# Reshaping an antibody against arsenate reductase

The target was an arsenate reductase from the Chryseobacterium group, an enzyme of the kind that converts arsenate to arsenite. The site was a largely helical surface mixing hydrophobic and charged side chains, and the binder was an antibody Fv with a heavy chain (HC) and a light chain (LC).

Target sequence: MLEVIYNSNCPKSRAILEYLDEHNIKFQLIDLKTHQLSVLELKNLVKKLNIKPQYFLDRINKWKEKIGAKIEALTDDNIYEILHTTPDLIESPILIKGQVAMLGTPIDNIKFFVENT

Starting Fv: VH: QVQLLESGGKLVKPGGSLRLSCAASGFTISDYLMIWIRQAPGKGLEWISYISANTGKTIYADSLMGRFTISRDNAKNSLYLQMNSLRTEDTAVYYCARVEVTVLSPLQLAVAINHWGQGTLVTVSS VL: DIVMTQSPLSLPVTPGEPASISCRSSQSLLDSDGNNYLEWYLQKPGQSPQLLIYLVSLRKSGVPDRFSGSGSGTDFTLKISRVEAEDAGVYYCMQSLKLPFTFGGGTKVEIK

In silico complex, binder last:
Amino acid sequence: MLEVIYNSNCPKSRAILEYLDEHNIKFQLIDLKTHQLSVLELKNLVKKLNIKPQYFLDRINKWKEKIGAKIEALTDDNIYEILHTTPDLIESPILIKGQVAMLGTPIDNIKFFVENT
Amino acid sequence: QVQLLESGGKLVKPGGSLRLSCAASGFTISDYLMIWIRQAPGKGLEWISYISANTGKTIYADSLMGRFTISRDNAKNSLYLQMNSLRTEDTAVYYCARVEVTVLSPLQLAVAINHWGQGTLVTVSS
Amino acid sequence: DIVMTQSPLSLPVTPGEPASISCRSSQSLLDSDGNNYLEWYLQKPGQSPQLLIYLVSLRKSGVPDRFSGSGSGTDFTLKISRVEAEDAGVYYCMQSLKLPFTFGGGTKVEIK
């Protein structure tokens, strides 16, 4: 079953819903505004994406400014706790099927993931 | 329980070399920012080097002038300080320590050096 | 590097009386998150340093409430409301805003 992690505050996330609807693709939506990902869910997500949790902190310049030198002292568990409490740091959309996941930006990733899974 | 144990401190002649070790238990050393701090007799605390968890980035105090190298061995769960071209002013107790970050609330990050070893004495004298 | 300056260098105190230690930084320790990144450590005779206070005023678990920290920007104070014999040692402030973290020169508290 295809799952889509989505944040309605992100305009790029809306493009995924239009694509899936246009192609009659069934999916389960995980809306970050209404579903807080647990630390365990975040660990599983990062594993499926094959990234480090630091990726989400590094991609946002505003967050880098606030964390500053302290990012060098953060553990992965610290980062999961930050992501748990601050879901806007989680890049959306994210496509999940089974044991694999893919970031849904750029939109061609959506097409690739759906066509090859 | 978190423990840090330094070893290798001894009497060394000026110009000599020495390698300090810090054995960690109760945690995985590569997961944390680790730091060496020294204290000359009757003096205050002086940071000398650190190695980051996330990137393995190393930074050294300018006063060391490239004479020291921090490293770690993840298989032995140990931190090292290689000290070269030793001078009398390097005489000190050397501590290894673990830097911690605690998430208190959204965007409130407490930073502290909460775990220190017992220290190992390096004496540089002719 | 941020320079940390402590005063006094030595502070003899009669048991039961208050003590006050000053720490000043060469740059503001106030970050964009609204916190000041300053810690206090105690090194008792013959021991390694131990954390007392972080984020200016938050006591580490197990630290008695007679220890209190205050201040902001570049000026910080550690107060001991009623000094006990076990409080003897050298007190260090440390800034944790910017790597490398740096220490003050220390204040030796002696019990008379």

Numbering runs sequentially along each chain. Binder residues are labelled HC or LC, and unlabelled residues belong to the target.

The starting Fv sat over the stretch from Trp63 to Ile82. CDR-H3 laid valines and leucines along it, CDR-H2 met Glu72, and CDR-L1 met Lys70. Every structure and binding outcome here was computed from modelled complexes, and none was measured. Each round tested swaps in the parent sequence, meaning the best design up to that point.

## Round 1: HC Val103Lys

The HC Val103Lys variant was predicted to associate with the target far less readily than the parent sequence. The valine, in CDR-H3, had rested against Glu81 and Ile82. With lysine, the complex could not be modelled reliably. A nearby glutamate might seem to invite a positive charge, but this spot may suit a compact hydrophobic group better. The valine stayed.

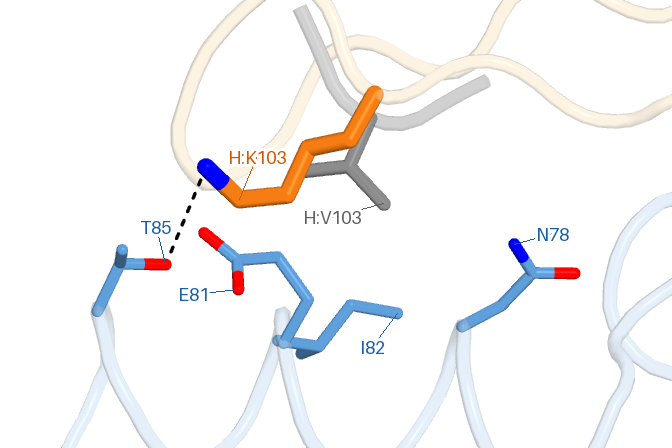
HC Val103Lys near Asn78, Glu81, Ile82 and Thr85, with the old side chain gray, the new one orange and target residues blue. Only one of the repeated predictions is pictured each time, with dashes for its possible hydrogen bonds; only those that persist from model to model count as bonds in the text.

## Round 2: HC Pro106Gly

One would expect HC Pro106Gly to bind more tightly than the parent sequence. The proline had made no lasting contact, and glycine only grazed Ile82, Thr85 and Thr86. Next door, however, HC Leu107 gained packing against Ile67 and Ile82, while HC Ala53 formed a backbone hydrogen bond with Glu72. Removing the rigid ring may have let CDR-H3 settle onto the helices. The swap was carried forward.

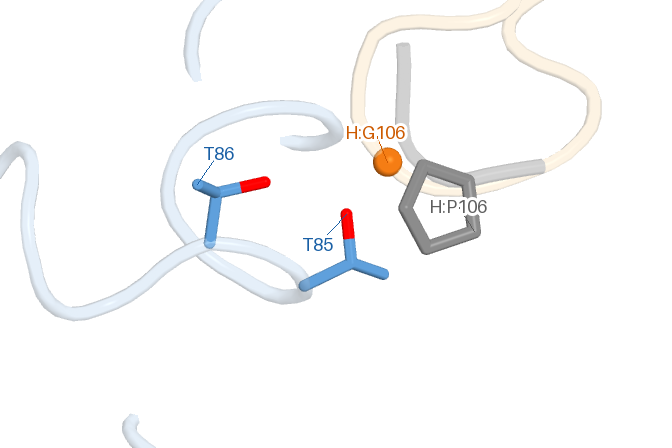
HC Pro106Gly beside Thr85 and Thr86.

## Round 3: HC Asn54Tyr + LC Tyr37Asp

The HC Asn54Tyr + LC Tyr37Asp variant probably bound more strongly, according to the prediction. In CDR-H2, the asparagine had hydrogen-bonded to the Ile71 backbone. Tyrosine reached much further, packing against Gln54, Asp58, Ile71, Glu72, Leu74 and Ile79 and hydrogen-bonding to Asp58. A ring with a polar tip is a natural match for such a mixed patch.

In CDR-L1, the aspartate replaced packing on Lys70 with a salt bridge. HC Ser52 and HC Thr55 also gained hydrogen bonds to Glu72, although HC Leu107 lost Lys66 and Ile67. Both swaps entered the parent sequence, with their separate contributions unresolved.

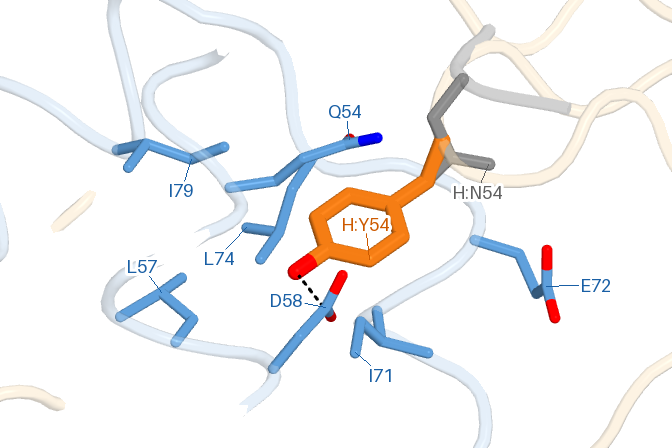
HC Asn54Tyr among Gln54, Leu57, Asp58, Ile71, Glu72, Leu74 and Ile79.

## Round 4: HC Leu33Phe + HC Tyr54Asp

HC Leu33Phe + HC Tyr54Asp was flagged for a predicted loss of affinity. In CDR-H1, phenylalanine covered Glu72 and Ala73 as leucine had. Aspartate gave up the tyrosine's broad packing and put a negative charge near Asp76, and HC Ser52 lost its hold on Glu72. Lost packing and repulsion seem the likelier causes, though neither swap was tested alone. Both were dropped.

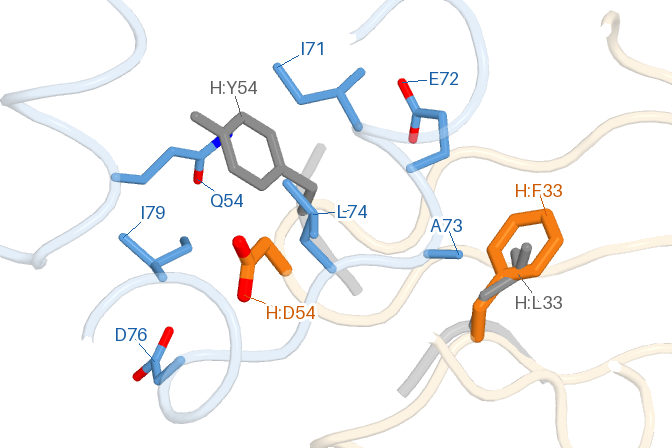
HC Tyr54Asp + HC Leu33Phe with Gln54, Ile71, Glu72, Ala73, Leu74, Asp76 and Ile79.

## Round 5: HC Glu100Asp

In the model, HC Glu100Asp associated about as readily as the parent sequence. Neither side chain at this CDR-H3 position kept contact with the target, so shortening the acid presumably changed little. The glutamate remained.

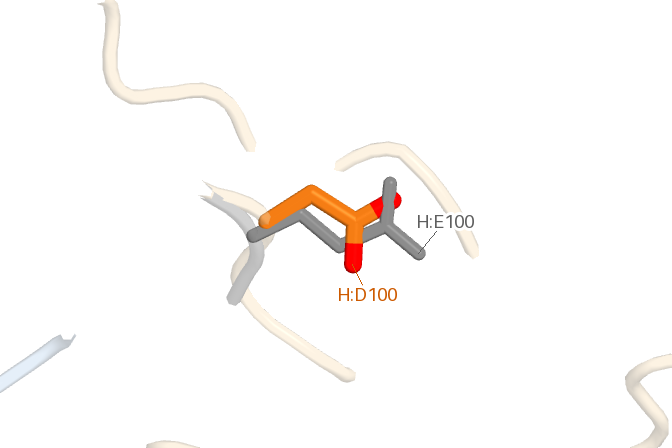
HC Glu100Asp, with no target residue close enough to draw.

## Round 6: HC Tyr32Phe

One would expect HC Tyr32Phe to bind about as tightly as the parent sequence. Either ring in CDR-H1 lay against Thr75, suggesting that the hydroxyl added little. HC Thr55 lost its packing on Glu72 at no apparent cost. The tyrosine was retained.

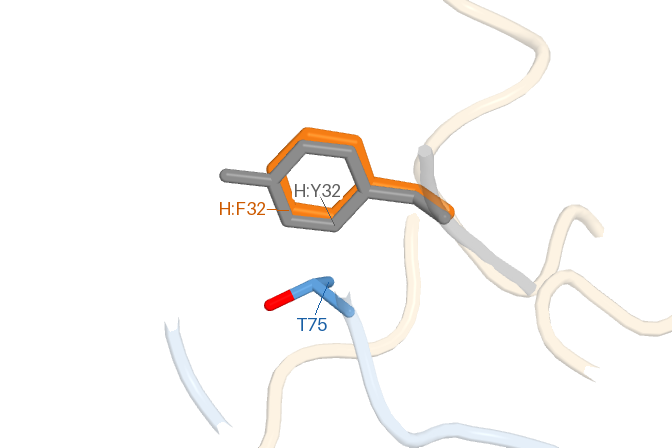
HC Tyr32Phe next to Thr75.

## Round 7: HC Leu33Pro + LC Ser32Arg

The prediction was that HC Leu33Pro + LC Ser32Arg probably bound less strongly. Proline kept the leucine's contact with Ala73 but lost Glu72. In CDR-L1, serine had hydrogen-bonded to the Lys66 backbone, whereas arginine bonded to the Glu65 backbone and packed against both residues. Reduced coverage of Glu72, a constrained backbone or extra positive charge near Lys66 could each have contributed. Neither swap was kept.

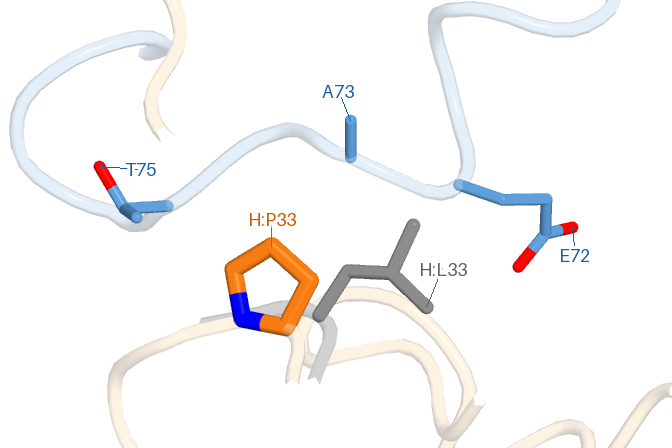
HC Leu33Pro beside Glu72, Ala73 and Thr75.

## Round 8: HC Thr55Phe + LC Asp37Arg

The computed flag on HC Thr55Phe + LC Asp37Arg was a large affinity loss. Phenylalanine could not make the threonine's hydrogen bond to Glu72 and found no lasting contact of its own. Arginine packed against Lys70, but replaced a salt bridge with like charges at close range. HC Tyr54 also lost Asp58. Polar pairing suffered on both chains, so either swap could have been responsible, and both were discarded.

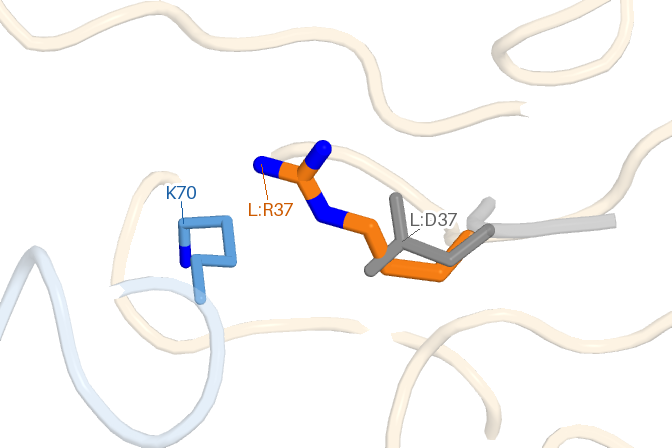
LC Asp37Arg next to Lys70.

## Round 9: HC Asp31Leu + HC Leu33Ile

The HC Asp31Leu + HC Leu33Ile variant was predicted to associate far less readily. The aspartate had only brushed Leu74 and Thr75, while the leucine had covered Glu72 and Ala73. No dependable binding arrangement emerged for the variant, so the contacts could not explain the loss. Removing a charge or adding a branch near the backbone may have disturbed CDR-H1. The parent sequence stood.

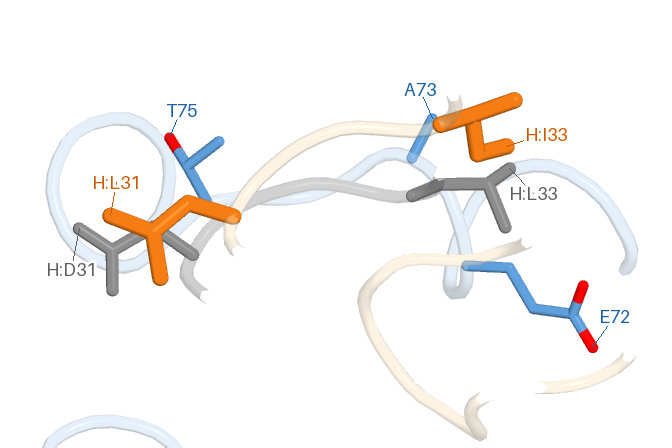
HC Leu33Ile + HC Asp31Leu near Glu72, Ala73 and Thr75.

## Round 10: HC Asp31Asn + HC Ser52Glu

One would expect HC Asp31Asn + HC Ser52Glu to bind more weakly than the parent sequence. Asparagine skimmed Leu74 and Thr75 just as aspartate had. Serine, though, had hydrogen-bonded to both the side chain and backbone of Glu72, and glutamate merely lay against it. HC Tyr54 also traded Asp58 and Ile71 for hydrogen bonds to Asp76. Replacing a small donor with an acid beside Glu72 was the more plausible problem. Neither swap was adopted.

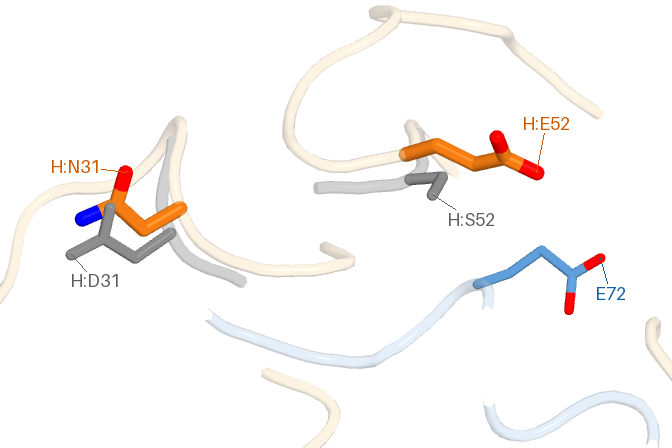
HC Ser52Glu + HC Asp31Asn, shown with Glu72.

## Round 11: HC Leu33Met + LC Asp33Asn

Going by the model, HC Leu33Met + LC Asp33Asn probably bound more strongly. Methionine preserved the packing on Glu72 and Ala73 with a flexible, unbranched side chain. In CDR-L1, asparagine exchanged a salt bridge to Lys66 for a hydrogen bond to its backbone.

HC Leu107 regained Lys66 and Ile67, and HC Tyr54 added a backbone hydrogen bond with Glu72, though it lost Leu74 and HC Thr55 lost its Glu72 packing. The pair may have improved the overall fit enough to outweigh an exposed salt bridge. Both swaps joined the parent sequence, and neither could be credited alone.

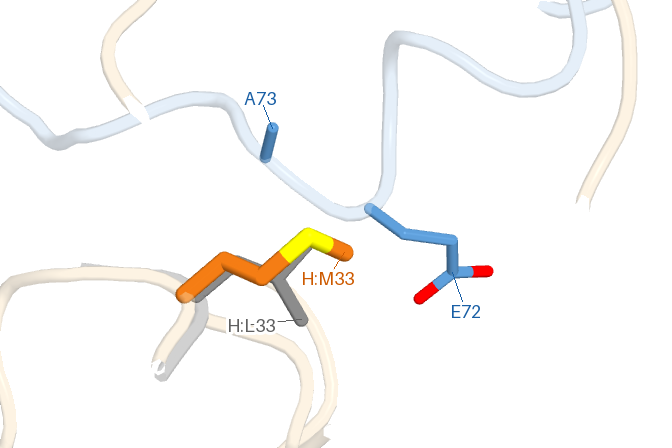
HC Leu33Met against Glu72 and Ala73.

## Round 12: HC Lys57Arg

HC Lys57Arg was flagged as making little predicted difference to affinity. The CDR-H2 lysine had formed a salt bridge with Glu72, which arginine only grazed. That bridge may have mattered little while other residues still held Glu72. The lysine stayed.

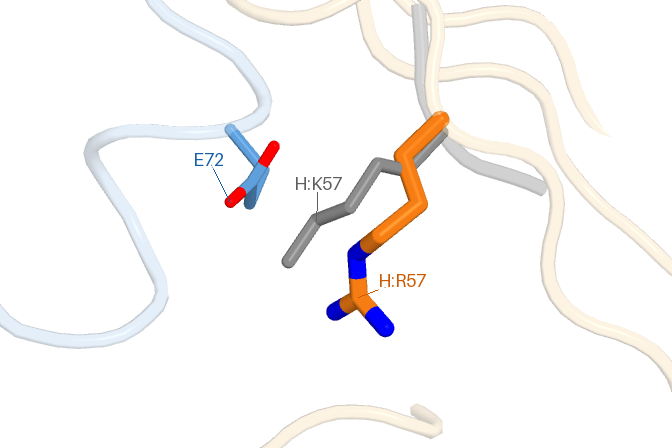
HC Lys57Arg near Glu72.

## Round 13: HC Ser30Gly

The modelled HC Ser30Gly variant associated about as readily as the parent sequence. Neither residue engaged the target consistently, and extra flexibility here in CDR-H1 brought no evident benefit. The serine was kept.

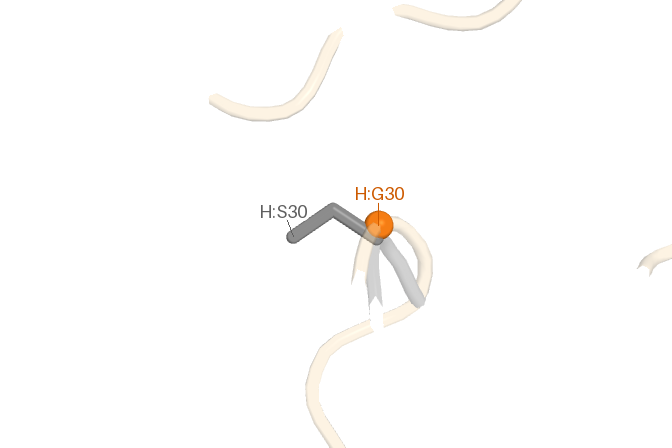
HC Ser30Gly, with no target residue within drawing range.

## Round 14: HC Glu100Asp + HC Val111Ile

One would expect HC Glu100Asp + HC Val111Ile to bind roughly as tightly as the parent sequence. The acid again stayed clear of the target. Isoleucine packed on Lys70 as valine had, so its extra carbon apparently offered little. LC Ser32 shifted from hydrogen bonding to packing at Lys66. Neither swap was carried forward.

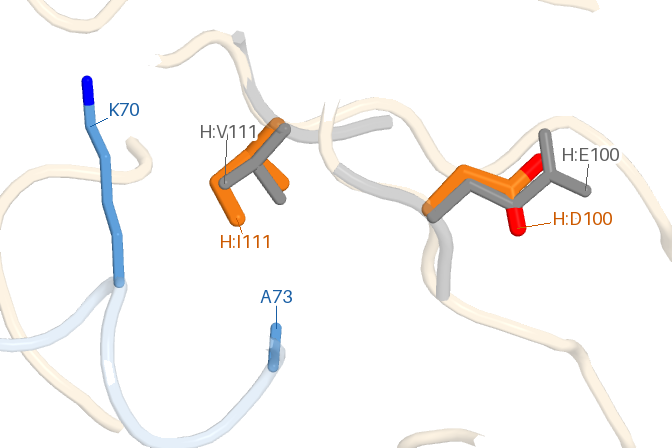
HC Val111Ile + HC Glu100Asp, shown with Lys70 and Ala73.

## Round 15: LC Asp37Ser

LC Asp37Ser probably bound about as strongly, as computed. Serine replaced the salt bridge to Lys70 with a hydrogen bond. A neutral polar partner therefore seemed sufficient, perhaps because LC Asp31 already supplied a countercharge in the parent sequence. The aspartate remained.

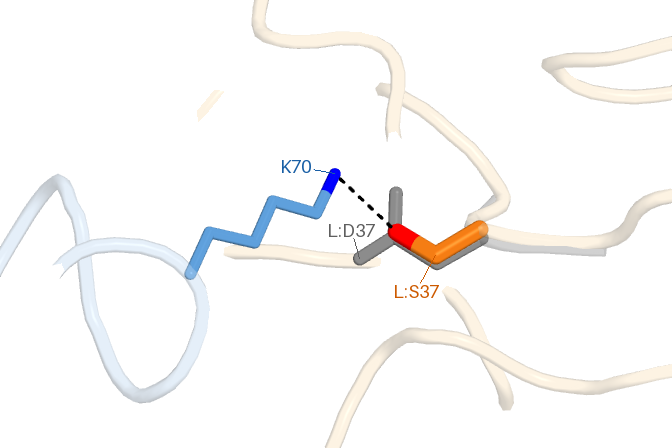
LC Asp37Ser beside Lys70.

## The resulting design

The best design came from round 11 and carried HC Leu33Met + HC Asn54Tyr + HC Pro106Gly + LC Asp33Asn + LC Tyr37Asp. It was predicted to bind far better than the starting Fv, with moderate confidence in the modelled interface.

Final Fv: VH: QVQLLESGGKLVKPGGSLRLSCAASGFTISDYMMIWIRQAPGKGLEWISYISAYTGKTIYADSLMGRFTISRDNAKNSLYLQMNSLRTEDTAVYYCARVEVTVLSGLQLAVAINHWGQGTLVTVSS VL: DIVMTQSPLSLPVTPGEPASISCRSSQSLLDSNGNNDLEWYLQKPGQSPQLLIYLVSLRKSGVPDRFSGSGSGTDFTLKISRVEAEDAGVYYCMQSLKLPFTFGGGTKVEIK

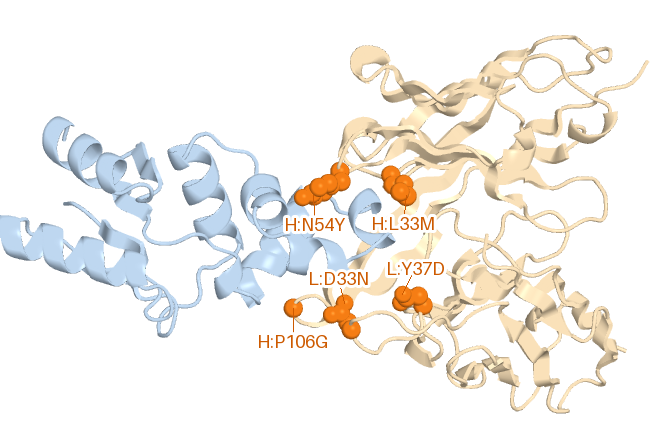
The final complex, with the target pale blue, the binder pale orange and side chains that differ from the start shown as orange spheres.

## What this target wants

The predictions favored a hydrophobic CDR-H3, with HC Val101, Val103, Leu107 and Leu109 covering the surface from Trp63 to Ile82, and glycine over proline at HC 106. Valine or isoleucine served at HC 111.

Around Glu72, they favored small hydrogen-bond donors at HC 52 and 55, with tyrosine at HC 54 reaching toward Asp58 and Ile79. Methionine at HC 33 covered Glu72 and Ala73 in the best design, and either ring tried at HC 32 suited Thr75. On the light chain, Lys70 was matched by LC Asp31 and an acid or small polar residue at LC 37, while serine and asparagine at LC 32 and 33 held the Lys66 backbone.

The clearest predicted thing to avoid was lysine at HC 103. Paired swaps gave less certain warnings against acids at HC 52 or 54, phenylalanine at HC 55, arginine at LC 32 or 37, proline at HC 33, and HC Leu31 combined with HC Ile33.